# A minibinder against a strand and helix surface of NusG

A lysine stood out among the aromatic and aliphatic side chains of this site, offering both a hydrocarbon stem to pack against and a charged tip to pair with. It belonged to the target, the transcription termination/antitermination protein NusG from Candidatus Nardonella dryophthoridicola. The binder was a miniprotein of 69 residues.

Target sequence, possibly a single domain of the protein: MKKWYVIKIFSKFKNNIIKNIFNFNKNISLYKYFIDKIVFFNYNKYNYNNNCIYLNFFINNYTIKYINNIPNVLGFINKNKYNYPLYIDDKYINNILISEYNIKLISNKFLKKNDKIIIKNSEFYNFLGTIKKIDFDNFDLVVKIFLLGKKKYVKLNFYEIKKINYYENKTYC

Starting binder: MRPKTFTIKLRSGDELNAVIPVPDDITDEEAMAQLEAEMERYAREHGDDMDDETGLLMVALAALLKVFD

All structures and effects on binding were computed, so they are plausible estimates and not measurements.

In the starting model, the binder's second strand ran alongside a target strand, with binder E15, N17 and V19 pairing through the backbone with target N42, F40 and I38. From the binder's second helix, M58, L61 and L65 covered target I98, L97, I93 and W4, while the terminal D69 formed a salt bridge with the target lysine, K37. Each mutant was built on and compared with the baseline, the best design up to that point.

## The paired strand and the second helix

Variant V19L/L64P on the binder had sharply decreased predicted affinity relative to the baseline. Binder V19 had rested against target F22 and I38, while L64, in the second helix, had only grazed target K37. The mutant could not be placed reliably on the target. Proline lacks the backbone NH that a helix needs, making it a reasonable suspect, but the two changes were not separated.

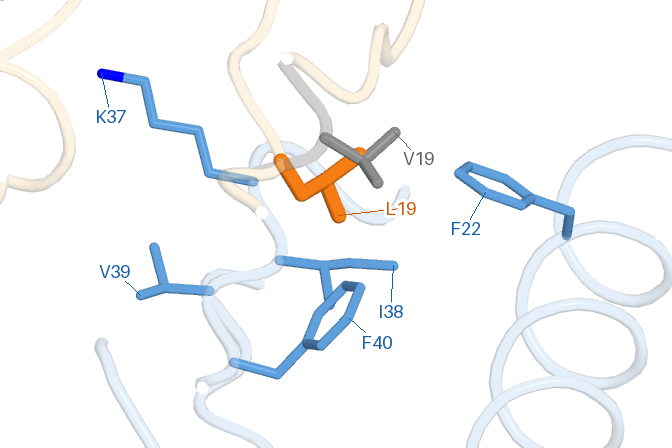
V19L laid onto the earlier pose, with the old side chain gray, the new one orange, and target residues including F22, I38 and F40 blue. These views use one predicted model apiece and draw its polar contacts as dashes; some don't hold up in repeat predictions, and the text doesn't count them.

Predicted affinity after L16Y stood far below that of the baseline. Binder L16, in the paired strand, had packed against target F41, and with tyrosine no dependable complex emerged. A larger, rigid ring ending in a hydroxyl may have fitted poorly where leucine had made a compact nonpolar contact.

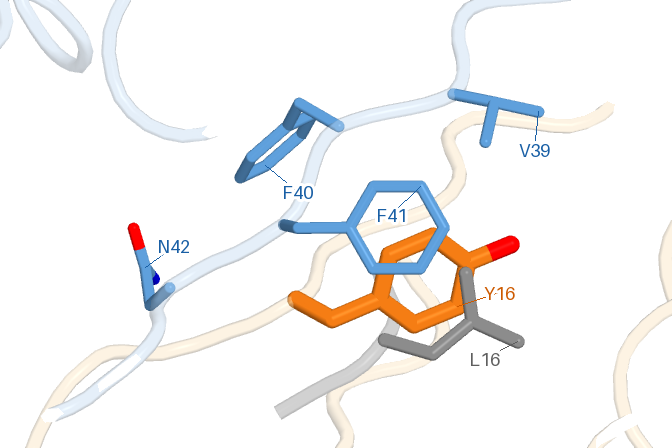
L16Y laid onto the earlier pose, beside target V39, F40, F41 and N42.

A different change was made at the same binder position, L16A, and the modelled outcome for binding was a decline. Alanine still touched target F41, but the binder shifted. Its N17 gained a hydrogen bond to the backbone of target F40, and its D69 came close to the like charge of target D36. Taken with the tyrosine result, this suggested that leucine was about the size this space could use.

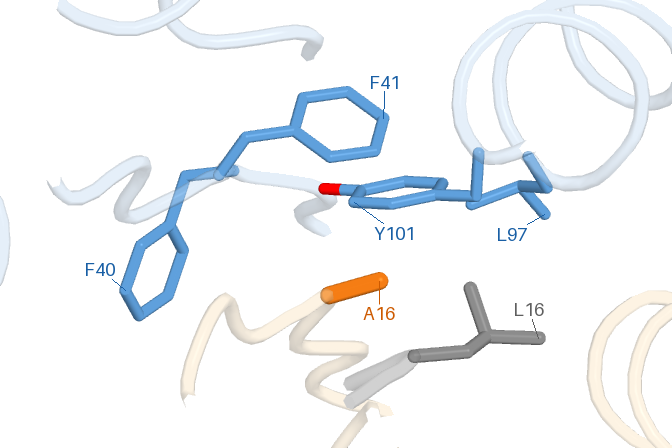
L16A, with the old binder laid onto the new pose, near target F40, F41, L97 and Y101.

T54V likely disfavored complex formation, and strongly. Binder T54, in the second helix, had made no persistent contact with the target, yet the mutant had no trustworthy placement. Valine keeps roughly the shape of threonine while replacing its hydroxyl with a methyl. The contacts did not explain so large a loss.

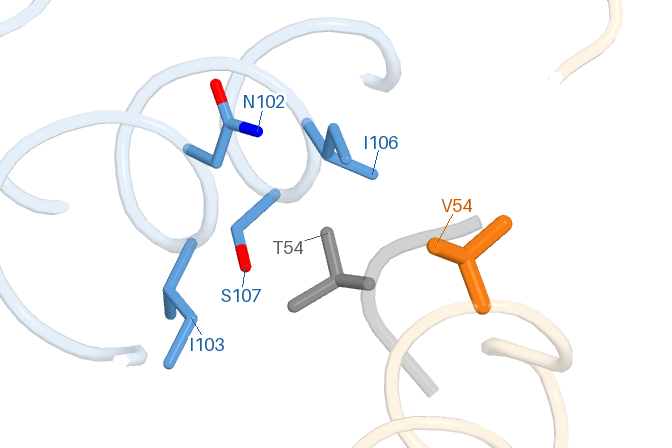
T54V laid onto the earlier pose, with target N102, I103, I106 and S107.

Variant N17S/A62R had increased predicted affinity relative to the baseline. Binder S17 kept the backbone pairing and packing that asparagine had made with target F40. In the second helix, R62 just brushed target N94, where alanine had made no steady contact. The pose shifted, bringing binder L10 against target Y101 and letting binder S12 hydrogen-bond to it, while a backbone hydrogen bond to target N44 passed from binder S12 to G13. The new engagement of Y101 may have supplied the gain, though neither change could be credited alone. Both entered the baseline.

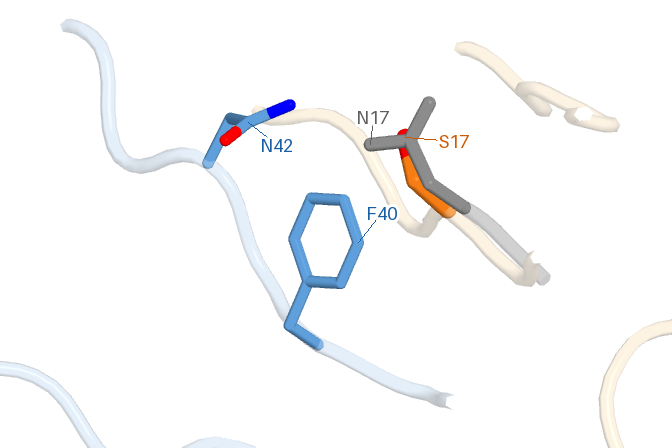
N17S beside target F40 and N42.

## Around target Y43 and Y101

Computed affinity after D14K stood far below that of the baseline. Binder D14, at the start of the paired strand, had packed against target Y43 and Y101 and hydrogen-bonded to Y101 and the N44 backbone. Lysine kept the packing without the hydrogen bonds, and binder M58 left target I98. Those losses need not have been the cause, since the length or positive charge of lysine may itself have suited this spot poorly.

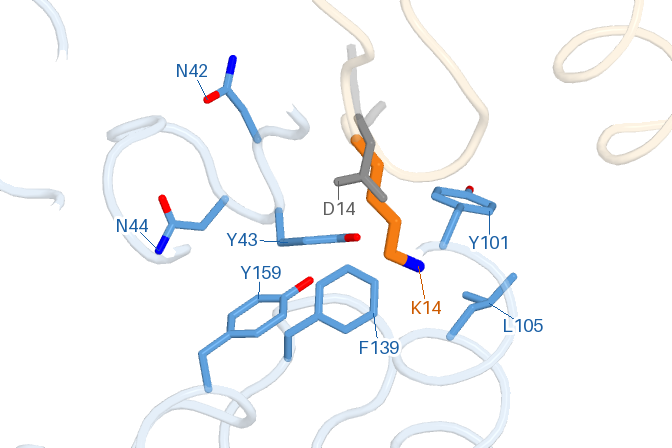
D14K among target Y43, N44, Y101 and L105.

The binder next received D14A, and the predicted outcome for binding was an improvement. Alanine retained only the packing against target Y43, and binder M58 again lost target I98. The aspartate's hydrogen bonds were therefore dispensable in the model. One reading was that a small neutral side chain avoided the cost of stripping water from a charge beside aromatic rings. D14A was carried forward.

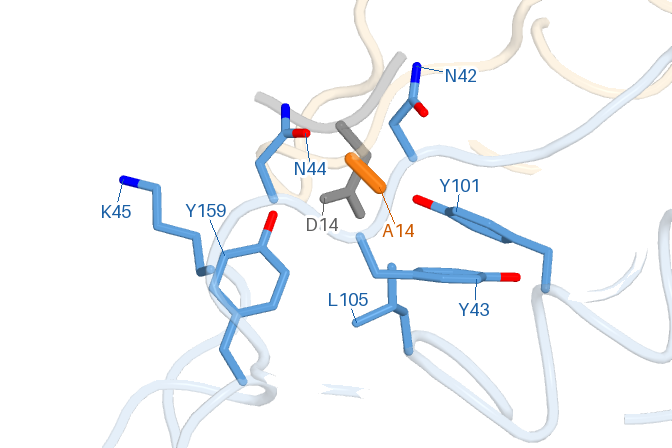
D14A with target Y43, N44, K45 and Y101.

A14L/E53G likely disfavored complex formation. Binder L14 reached beyond target Y43 to Y101 and L105. In the second helix, however, E53 had both packed against and hydrogen-bonded to target Y101, which glycine scarcely reached. Binder S12 also lost its bond to Y101, and target I98 exchanged contact with binder L61 for M58. A looser hold on Y101, the flexibility of glycine in a helix, or crowding by leucine could each have contributed.

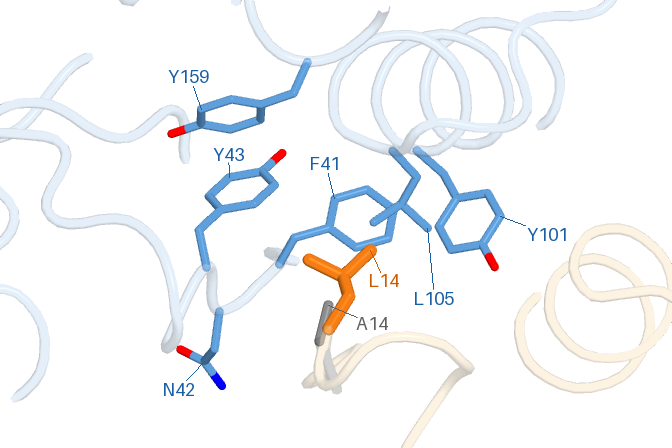
A14L beside target Y43, Y101, L105 and Y159.

## The binder's loops and the surface near target K37

Variant R11Q/L64R had greatly decreased predicted affinity relative to the baseline. Binder R11, in the loop between the strands, had lacked a steady partner, and binder L64 had only skimmed target K37. No reliable complex was obtained. An arginine near that lysine might have been repelled, but the sparse contacts left the cause open.

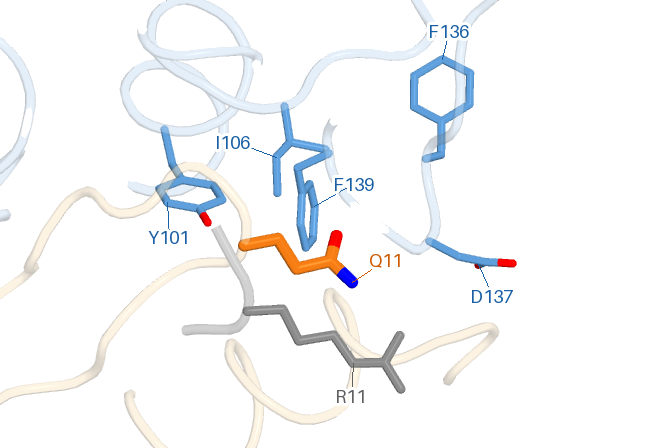
R11Q laid onto the earlier pose, near target Y101, F136, D137 and F139.

Modelled affinity after E15S/V19W stood about level with that of the baseline. Both binder positions kept their backbone pairing. S15 added a hydrogen bond to target N42, and W19 covered target I38 as well as F22, which valine had already touched. Binder M58 regained target I98, but binder P21 left target D36 and the backbone of binder L65 lost its bond to target K37. Gains and losses may have cancelled, and neither change was kept.

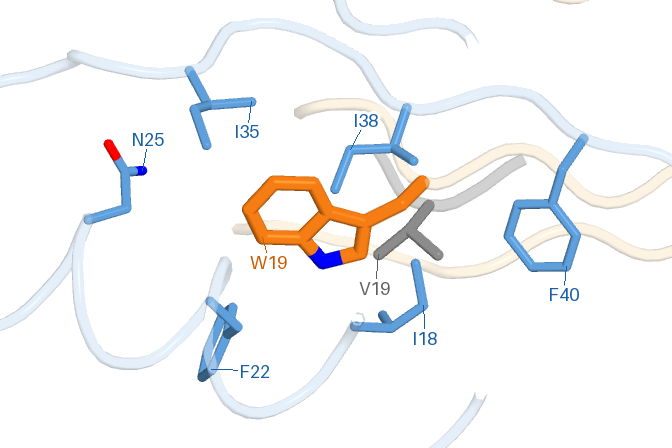
V19W among target I18, F22, I38 and F40.

The changes S12I/L64Y were made to the binder, and the expected outcome for binding was a decline. In the loop, isoleucine kept serine's contact with target L105 and gained a backbone hydrogen bond to target Y46, but had no hydroxyl for target Y101. Binder Y64 bonded through its backbone to target K37, which leucine had hardly met. Binder A14, E15 and M58 also gained packing against target L105, N42 and I98, respectively. The lost bond to Y101 may have outweighed these additions, although the tyrosine could equally have been responsible.

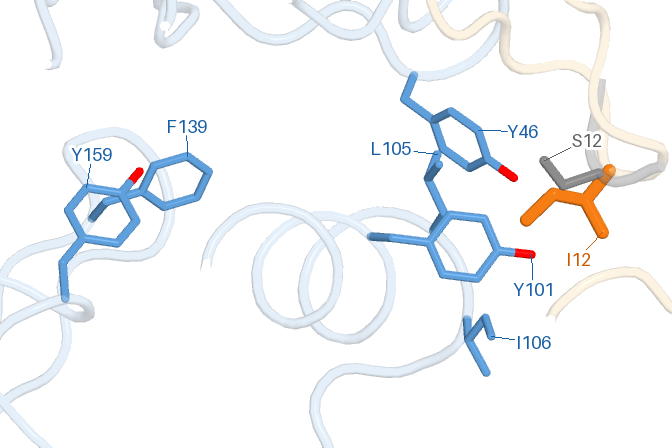
S12I with target Y46, Y101, L105 and F139.

D69Y likely disfavored complex formation. The binder's terminal aspartate had formed a salt bridge with target K37 while lying near the negative charge of target D36. Tyrosine removed both interactions and made only glancing contact with K37. Binder P21 also lost target D36, while binder M58 recovered target I98. The salt bridge seemed to be worth more than relief from the neighboring repulsion.

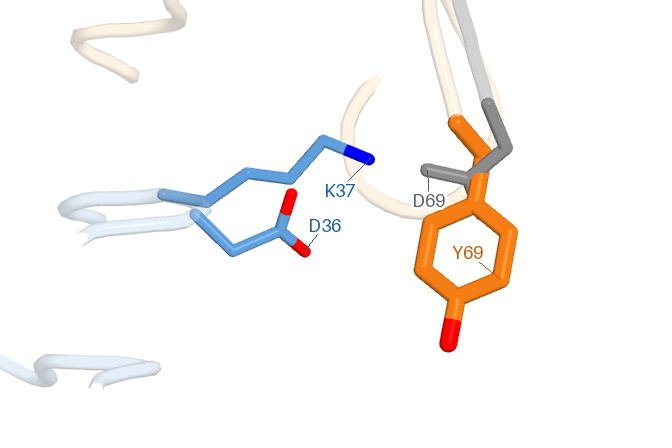
D69Y beside target D36 and K37.

Variant I20L had predicted affinity roughly matched to the baseline. At this binder strand position, leucine lay against target K37 as isoleucine had, and binder V19 picked up contact with target I38. Either isomer apparently gave the lysine an adequate nonpolar surface. The baseline kept I20.

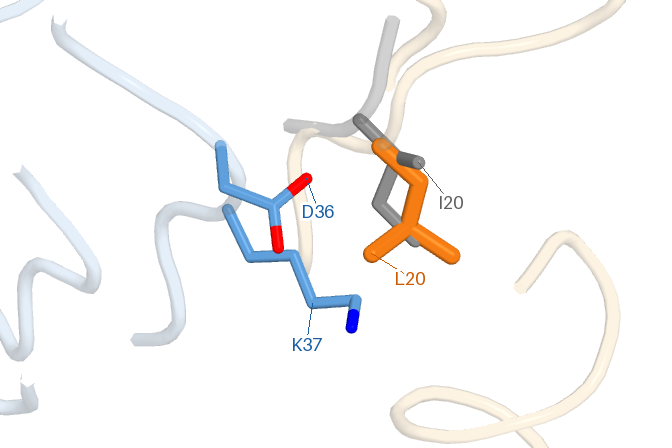
I20L next to target D36 and K37.

## The target's helices

Predicted affinity after V19I stood above that of the baseline. Like valine, binder I19 packed against F22 on a target helix and paired with the backbone of target I38. Binder M58 regained target I98, while binder L65 lost its backbone bond to target K37. Isoleucine keeps the beta branching that suits a strand and adds a carbon, which may have filled the space beside F22 more closely, although the contacts alone did not show this. V19I joined the baseline.

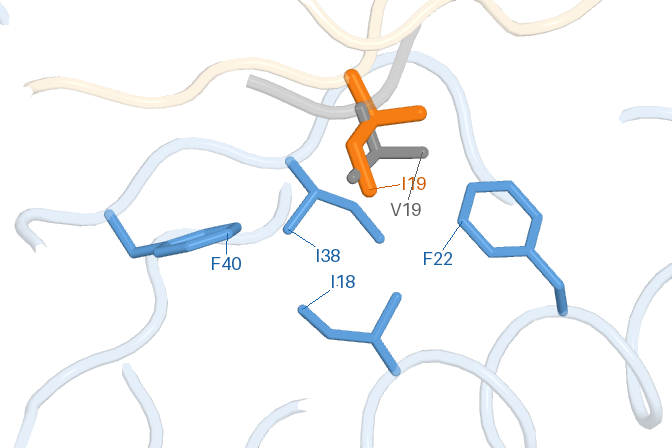
V19I among target I18, F22, I38 and F40.

The changes M1Y/L61N were made to the binder, and the computed outcome for binding was a steep decline. Binder L61, in the second helix, had spanned target N94, L97 and I98. Asparagine kept the first two and hydrogen-bonded to N94, but lost I98. Binder Y1 met target K32, where methionine had had no lasting partner. Binder I19 gained target F40, and binder L65 recovered its bond to target K37. Placing a polar amide in a largely hydrophobic patch seemed the likelier cause, but it was not tested alone.

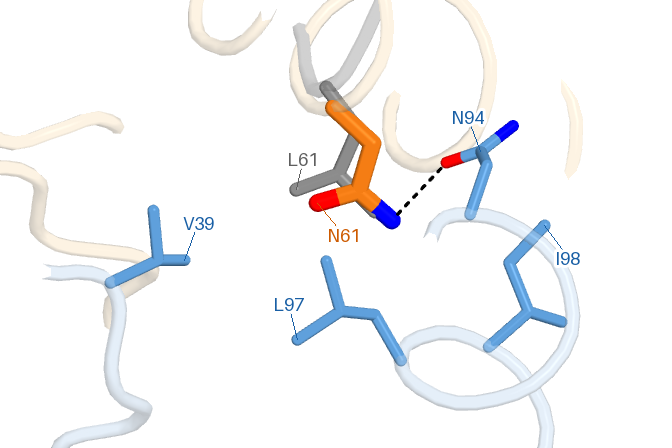
L61N with target V39, N94, L97 and I98.

## The whole interface

The best design carried D14A/N17S/V19I/A62R and was predicted to bind far better than the start, with a confidently modelled interface.

Final binder: MRPKTFTIKLRSGAELSAIIPVPDDITDEEAMAQLEAEMERYAREHGDDMDDETGLLMVALRALLKVFD

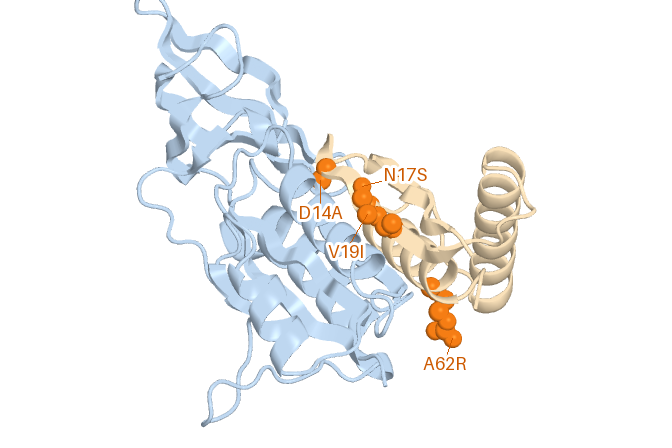
The final complex, with the target pale blue, the binder pale orange, and the side chains that differ from the start as orange spheres.

The predictions favored a binder strand paired with target N42, F40 and I38 through positions 15, 17 and 19. Along it, they preferred a small neutral alanine at 14 against target Y43, leucine at 16 against target F41, and isoleucine at 19 against target F22. Either isoleucine or leucine served at 20. Binder S17 and R62 were supported only as a pair.

Beyond the strand, the favored design surrounded target Y101 with nonpolar binder L10 and L57 and hydrogen-bonding binder S12 and E53. It kept hydrophobic binder M58, L61 and L65 over target I98, L97 and W4, and an acid at binder position 69 for target K37.

The predictions argued against lysine at binder position 14, tyrosine or alanine at 16, valine at 54 and tyrosine at 69. With less certainty, because those changes came in pairs, they also discouraged replacing binder S12, E53, L61 or L64. Added contacts often accompanied weaker predicted binding, so the models appeared to favor a fitting size and polarity at each position over simply touching more of the target.